Q: What are the starting sequences?

A: The target is a DUF2794 domain-containing protein from Alphaproteobacteria: MSHMNVTRKQTKAFYFSRAELSVILSAYATRVANSDWRDYALDHIANCAIFSIFRHTHEQPLFTIEKHRQKGKDKALFMLRDRQKILFKGTKLSDLISYLHRLPRLVK

The binder is an antibody Fv, with its heavy chain (HC) and light chain (LC) each numbered sequentially: VH: EVKLVESGGGLVQPGGSLKLSCAASGITISSYGFSWVRQTPEKRLEWVAYINYNGKYIYYPDTVKGRFTISRDNAKNSLYLQMSSLRSEDTAMYYCARLRFSLSKSGRASVWGAGTTVTVSS VL: DIQMTQSPSSLSASLGGKVTITCKASQDVGYLVAWYQHKPGKGPRLLIQYGVKQQPDIPSRFTGSGSGRDYSFSISNLEPEDIAIYYCLQYPGYLTFGGGTQLEIK

Predicted structure:
Amino acid sequence: MSHMNVTRKQTKAFYFSRAELSVILSAYATRVANSDWRDYALDHIANCAIFSIFRHTHEQPLFTIEKHRQKGKDKALFMLRDRQKILFKGTKLSDLISYLHRLPRLVK
Amino acid sequence: EVKLVESGGGLVQPGGSLKLSCAASGITISSYGFSWVRQTPEKRLEWVAYINYNGKYIYYPDTVKGRFTISRDNAKNSLYLQMSSLRSEDTAMYYCARLRFSLSKSGRASVWGAGTTVTVSS
Amino acid sequence: DIQMTQSPSSLSASLGGKVTITCKASQDVGYLVAWYQHKPGKGPRLLIQYGVKQQPDIPSRFTGSGSGRDYSFSISNLEPEDIAIYYCLQYPGYLTFGGGTQLEIK
Repeated sequence: MSHMNVTRKQTKAFYFSRAELSVILSAYATRVANSDWRDYALDHIANCAIFSIFRHTHEQPLFTIEKHRQKGKDKALFMLRDRQKILFKGTKLSDLISYLHRLPRLVK
Repeated sequence: EVKLVESGGGLVQPGGSLKLSCAASGITISSYGFSWVRQTPEKRLEWVAYINYNGKYIYYPDTVKGRFTISRDNAKNSLYLQMSSLRSEDTAMYYCARLRFSLSKSGRASVWGAGTTVTVSS
Repeated sequence: DIQMTQSPSSLSASLGGKVTITCKASQDVGYLVAWYQHKPGKGPRLLIQYGVKQQPDIPSRFTGSGSGRDYSFSISNLEPEDIAIYYCLQYPGYLTFGGGTQLEIK
């Protein structure tokens, strides 16, 4: 299956834009004074960008904010995860941030 | 001190298989995504595999997809690269690495091992 | 796939001098570029990530500039320990390294 009727296309780079990252970092900074959020990390690979929020860097992330390329769609999919489940899915980062703001400041 | 130690390299014939290991100390790998990167004899660096902190996201370039499998064993604080159908162009020094574009101030944005050599030759 | 074209492939310079190495991406990669130093027997060492604050233990004589598709990296006040291979790296999509630049001190 070396060649079909499909030509290889150059995929556009996929990452948090500077504007998106600024919004995420601002939301993080607002929470760090009043929560268990102590560190963060940013990973980019393939069709995914992941902002991880940690209580301690030796533990699994408390939350991840993820941007995913969707097959055949123009809009990226934003997800908020905790250690157990997806808390939010949507195509607007602003909606994810609004949801994040409404989460309880303390976790058990 | 954070440390990554690769092992399992060696001489193998074309078509053969080999499993590389990466033992981590000074960190709990369950918090991090990791990559395998190789340096060819021509001194080019090529990324060959990625696995995220919980194994949910795994990626390979087309050059090794279907032949290489990255895995993690968080209980052993170790990462692995299973290589099969090896070719002469897979000859390289293989590094285990944590490659983040990190904004963290911890100084842990990039951690690499010293590498293990794989030679694919008849 | 994104290509990173790194120039030059090798470079010779005098102690105390300055060198500049460039990488051009095949498309806009934003700020998601880094520069690595690699010496034999060791893993690569991160020197610069664009769009973030200076790494704490990296001497200020290592500098970088660029945006979009075009990135440059300079070493001033060259020292003997700067003999190494230098690589750019872009993160979006699949991680892609430049072809490398061997620095010699004469």

Q: Where does it sit?

A: All structures and binding effects here are predictions, with nothing measured. HC CDR1 meets the target's Thr57–Glu59 loop, CDR2 reaches from target Ile45 to Arg81, and CDR3 follows the strand starting at target Asp39. The LC covers target Gln10–Leu21 and His44–Ala46.

Q: What comes of HC Thr28→Glu, Ser30→Arg and Lys56→Arg?

A: Predicted binding is stronger, and this mutant becomes the parent. HC Ser30 only grazes target Gln60, whereas the longer Arg hydrogen-bonds to the target's His58 backbone, a plausible source of the gain. HC positions 28 and 56 keep their contacts with target His58 and Arg81, respectively.

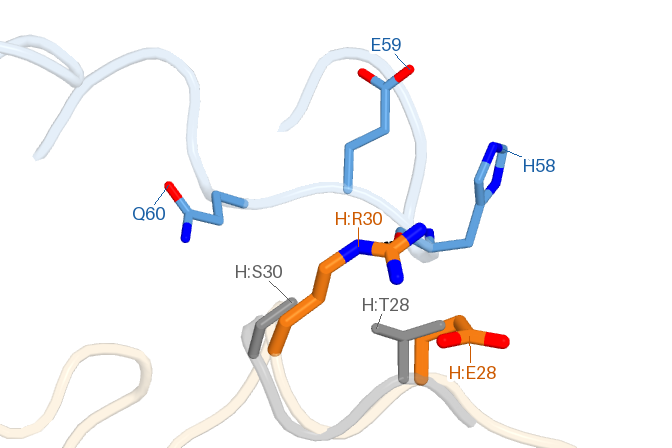
HC Ser30→Arg and Thr28→Glu near target His58–Gln60, with old side chains gray, new ones orange and target residues blue. In every panel, a dashed line is a polar contact in that particular model; the text goes by what most predictions agree on, which may be fewer bonds.

Q: How about HC Ser31→Asn and Phe101→Ser with LC Leu32→Ile?

A: This ranks worse. HC Ser31 hydrogen-bonds to the backbone of target Thr57, His58 and Glu59. Asn bonds to His58 and Gln60 instead, and neighboring HC Arg30 and Tyr32 lose their bonds to that loop, suggesting crowding. The other two positions keep their contacts.

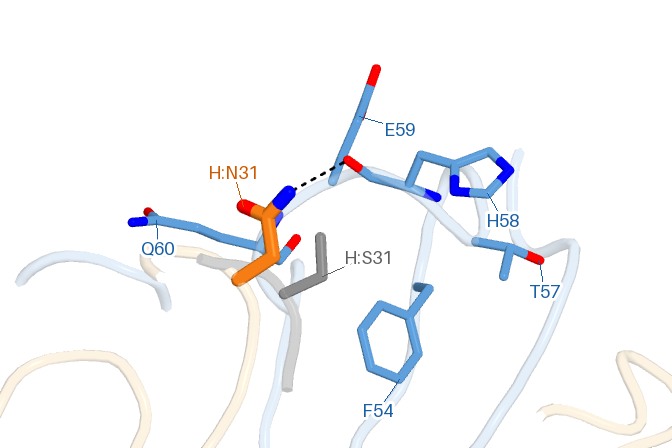
HC Ser31→Asn beside target Phe54 and Thr57–Gln60.

Q: And HC Ser31→Asn and Tyr57→Ile with LC Pro92→Ala?

A: Predicted binding is much weaker. In CDR2, HC Tyr57 lies against target Ile50 and hydrogen-bonds to Glu66, His68 and Arg81; Ile merely brushes Ile45 and Ile50. HC Asn31 again shifts the loop bonds. LC Ala92 gains a backbone bond to target Phe14, while LC Gly93 loses its own to Ala46.

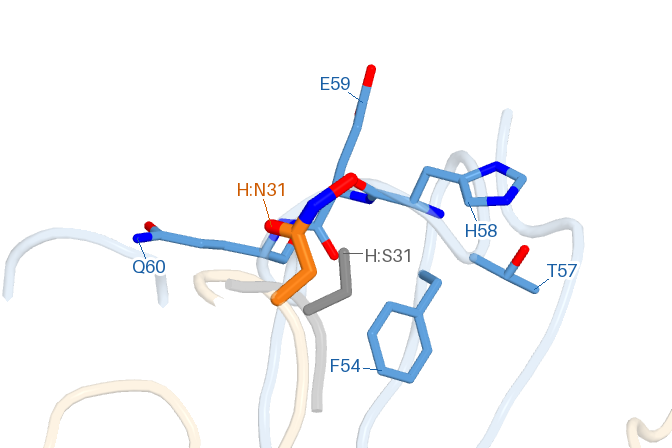
HC Ser31→Asn with target Thr57–Gln60 and Phe54.

Q: What about HC Tyr53→Glu and Arg56→Lys with LC Tyr91→Phe?

A: The mutant ranks far worse. No reliable pose emerges, so its contacts are unknown. Lys56 is tolerated in the starting design and LC Tyr91 hardly meets target His44, so suspicion falls on swapping the HC Tyr53 ring, which rests on target Gln60 and Pro61, for a charge.

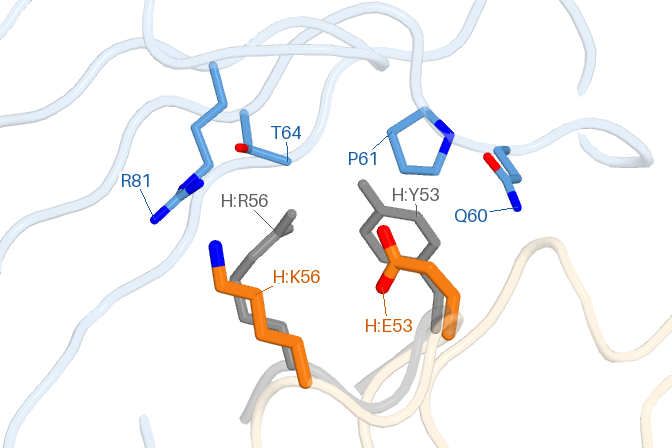
HC Tyr53→Glu and Arg56→Lys, overlaid on the parent's pose, near target Gln60, Pro61 and Arg81.

Q: What do HC Arg100→Asn and LC Tyr91→Val do?

A: They are predicted to strengthen binding, and both carry into the new parent. In CDR3, HC position 100 trades a salt bridge with target Asp39 for a hydrogen bond to Asp43, which HC Tyr50 now bonds to as well. LC Val91 settles against target His44. Shorter side chains may fit this strand better, though neither mutation is tested alone.

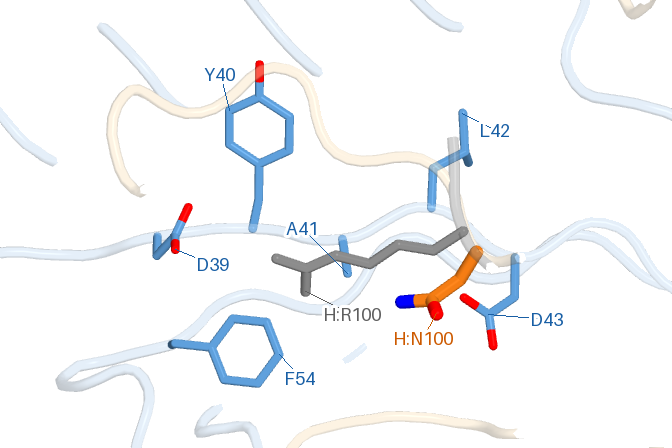
HC Arg100→Asn along target Asp39–Asp43.

Q: What happens with HC Tyr53→Leu and Asn100→Lys?

A: Predicted binding is sharply reduced. HC Leu53 keeps target Pro61 but loses Gln60. HC Lys100 touches target Ala41 and Asp43 without Asn's hydrogen bond, so opposite charge seems no guarantee of a good pairing. HC Arg30 also lets go of its loop.

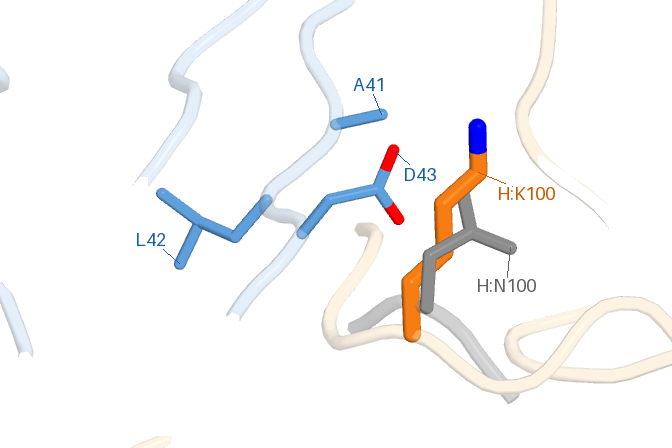
HC Asn100→Lys beside target Ala41–Asp43.

Q: And LC Val91→His, Pro92→Met and Gly93→Met?

A: These are expected to reduce affinity greatly. LC His91 only skims target His44, Met92 loses Ala13, and Met93 lacks glycine's backbone bond to Ala46. LC Gln27 also loses its hold on target Thr11–Ala13. The added bulk and altered backbone preferences probably distort LC CDR3.

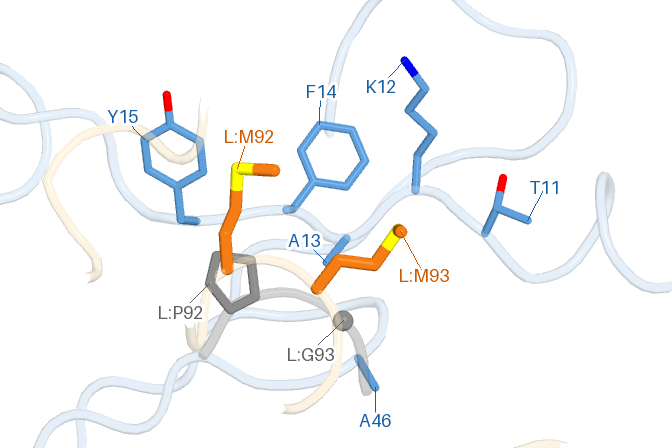
LC Pro92→Met and Gly93→Met near target Thr11–Tyr15 and Ala46.

Q: How do HC Tyr57→Phe and Phe101→Tyr fare?

A: They rank far worse. Lacking the hydroxyl, HC Phe57 loses the bonds to target Glu66 and Arg81 and the contact with His68, keeping only Ile50. HC Tyr101 retains the backbone bond to target Leu42, making position 57 the likelier cause.

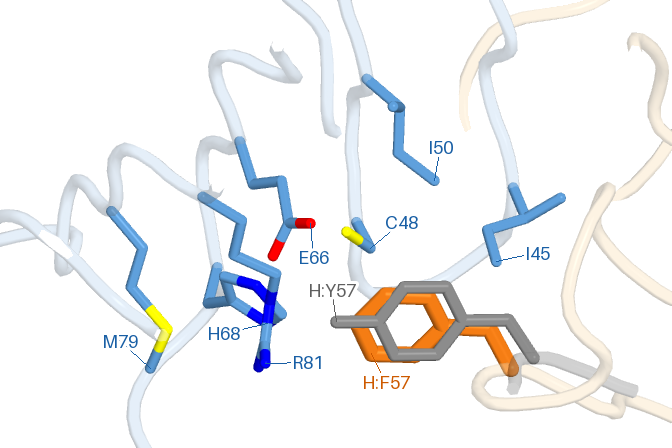
HC Tyr57→Phe among target Ile50, Glu66, His68 and Arg81.

Q: What about HC Ser31→Leu and Asn100→Tyr?

A: Predicted binding is weaker. HC Leu31 lies against the target's Thr57–Glu59 loop, but its hydrocarbon side chain cannot replace serine's hydrogen bonds. HC Tyr100 gives up target Asp43 and just grazes Leu42. Either loss could matter.

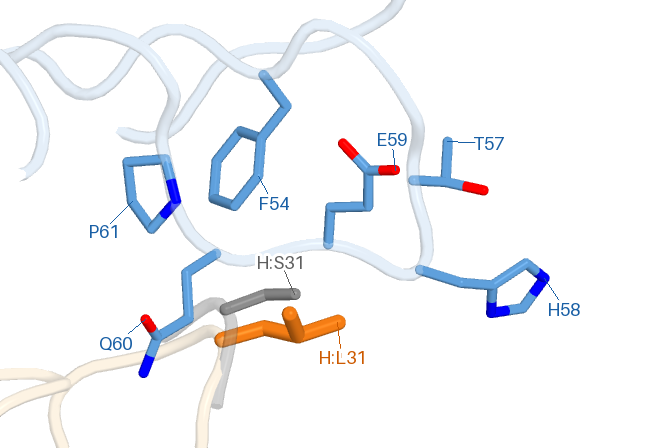
HC Ser31→Leu against target Phe54 and Thr57–Pro61.

Q: And HC Tyr53→Leu and Tyr59→Val with LC Gly30→Ser?

A: The combination is predicted to weaken binding substantially. HC Val59 still meets target Ile45 and Ala46, and LC Ser30 adds contact with Tyr15. But HC Leu53 again loses target Gln60, and HC Glu28 and Arg30 detach, suggesting that the ring helps seat this region.

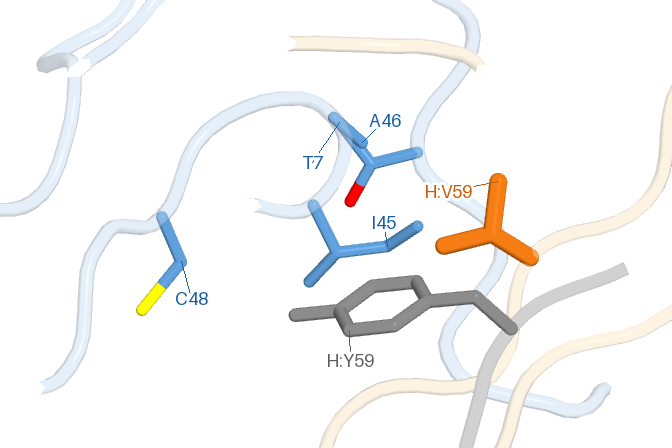
HC Tyr59→Val near target Ile45 and Ala46.

Q: What follows from HC Tyr50→Val and Tyr53→Ser with LC Pro92→Asn?

A: This ranks much worse, and the antibody docks differently. HC position 50 moves from target Asp43 and Ile45 to Thr57, and position 53 from Gln60 and Pro61 to Asp39. LC position 92 leaves target Ala13 and Tyr15 for Arg55. Removing two aromatic anchors may undo the original fit.

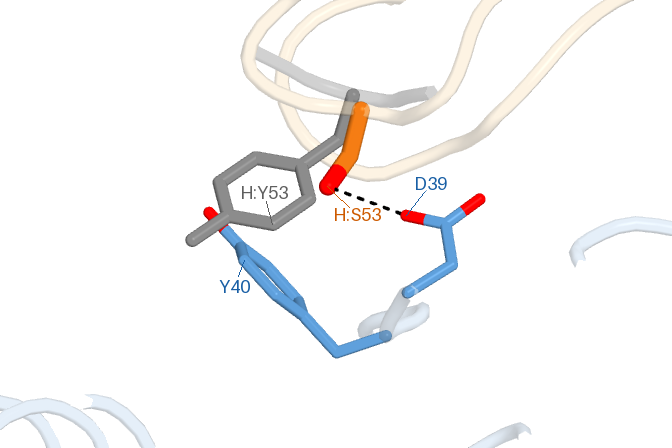
HC Tyr53→Ser near target Asp39 and Tyr40, with the parent overlaid on the new pose.

Q: How about HC Leu103→Tyr with LC Asp28→Gly and Leu32→Gly?

A: Predicted binding is essentially unchanged, so the parent stays. HC Tyr103 still touches target Tyr40 but loses the backbone bond. Neither LC glycine makes a lasting contact, forfeiting Leu32's packing on target Tyr15 and His44. New contacts, HC Arg98 with target Asp43 and LC Tyr31 with His44, may compensate.

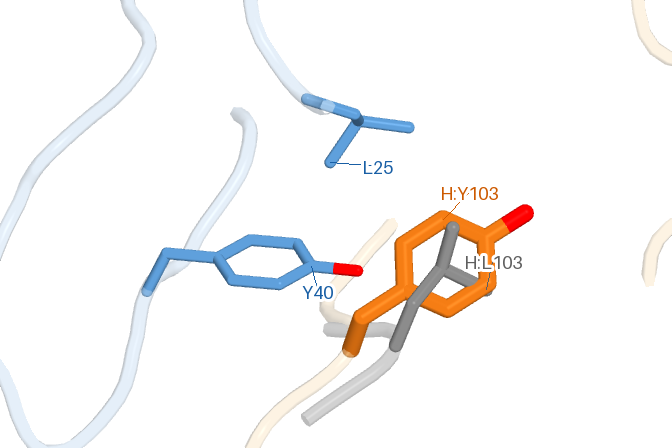
HC Leu103→Tyr beside target Leu25 and Tyr40.

Q: And HC Tyr32→His and Phe101→His with LC Val91→Tyr?

A: The mutant ranks about level and is not kept. HC His32 retains target Phe54 but loses Ala41. HC His101 keeps its backbone bond to target Leu42 and adds packing there. LC Tyr91 loosens the contact with target His44, hinting that valine is not essential.

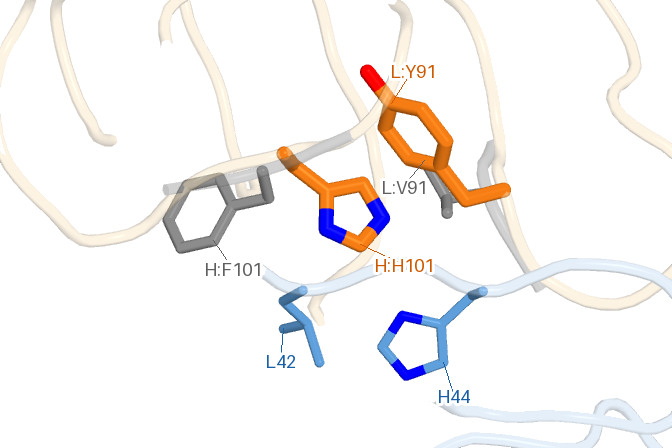
HC Phe101→His and LC Val91→Tyr near target Leu42 and His44.

Q: What about HC Tyr57→Leu and Gly107→Ser with LC Pro92→Ala?

A: Predicted binding hardly changes, and the parent stands. HC Leu57 loses tyrosine's hydrogen bonds but, unlike Ile or Phe, touches both target Ile50 and His68, so that packing may matter more than the bonds. There may also be compensation: LC Ala92 adds a backbone bond to target Phe14, and HC Ser107 brushes Asp39 and Tyr40.

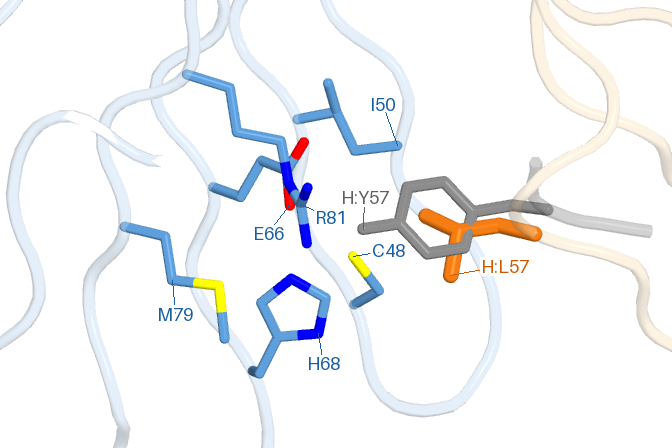
HC Tyr57→Leu among target Ile50, Glu66, His68 and Arg81.

Q: And HC Glu28→Thr, Ser31→Asn and Arg56→Asp?

A: Predicted binding is reduced. HC Asp56 turns a like-charge approach to target Arg81 into a salt bridge, and HC Thr28 still meets target His58. However, HC Asn31 loses the bond to the target's Glu59 backbone, and LC Tyr31 leaves Leu21. These losses may outweigh the better charge match.

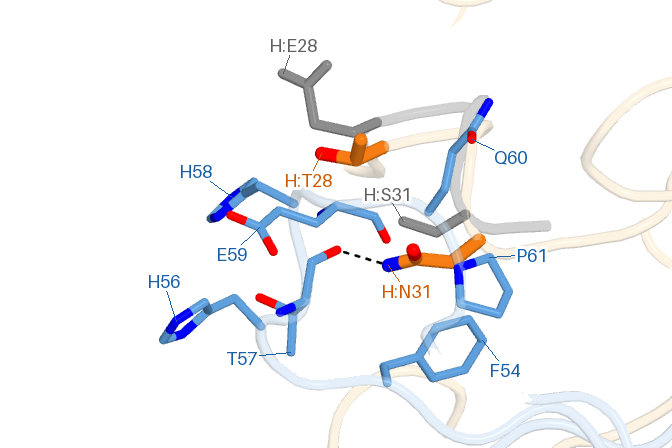
HC Ser31→Asn and Glu28→Thr beside target Phe54 and His56–Pro61.

Q: Which design ranks best overall?

A: The one with HC Thr28→Glu, Ser30→Arg, Lys56→Arg and Arg100→Asn plus LC Tyr91→Val. It ranks far better than the start, with a confidently predicted interface: VH: EVKLVESGGGLVQPGGSLKLSCAASGIEIRSYGFSWVRQTPEKRLEWVAYINYNGRYIYYPDTVKGRFTISRDNAKNSLYLQMSSLRSEDTAMYYCARLNFSLSKSGRASVWGAGTTVTVSS VL: DIQMTQSPSSLSASLGGKVTITCKASQDVGYLVAWYQHKPGKGPRLLIQYGVKQQPDIPSRFTGSGSGRDYSFSISNLEPEDIAIYYCLQVPGYLTFGGGTQLEIK

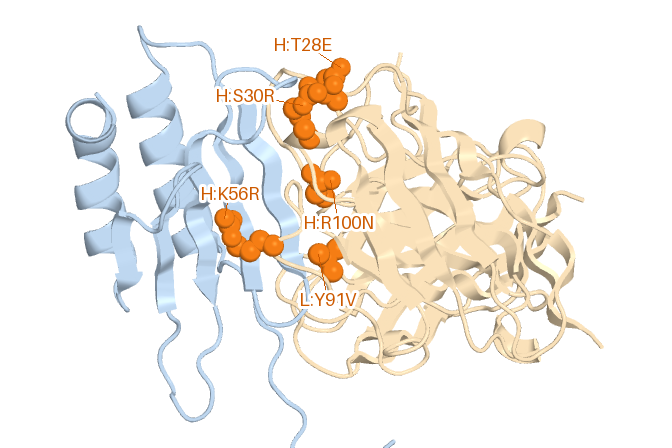
The final complex, with the target pale blue, the binder pale orange and the mutated side chains as orange spheres.

Q: What does this target want from a binder?

A: The predictions favor hydrogen bonds to its Thr57–Glu59 backbone from a long HC Arg30 and a small HC Ser31, and a ring at HC 53 against its Gln60 and Pro61. HC 57 should cover target Ile50 and His68, as Tyr and Leu do. Target Asp43 suits neutral donors, HC Asn100 and Tyr50, while HC 101 bonds through its backbone and accepts His as well as Phe. A compact LC CDR3 with Gly93 preserves the bond to target Ala46.

Because mutations come in groups, individual blame is uncertain. Still, the predictions argue against enlarging HC Ser31, replacing HC Tyr53, putting Lys or Tyr at HC 100, using Ile or Phe at HC 57, or crowding LC 92 and 93.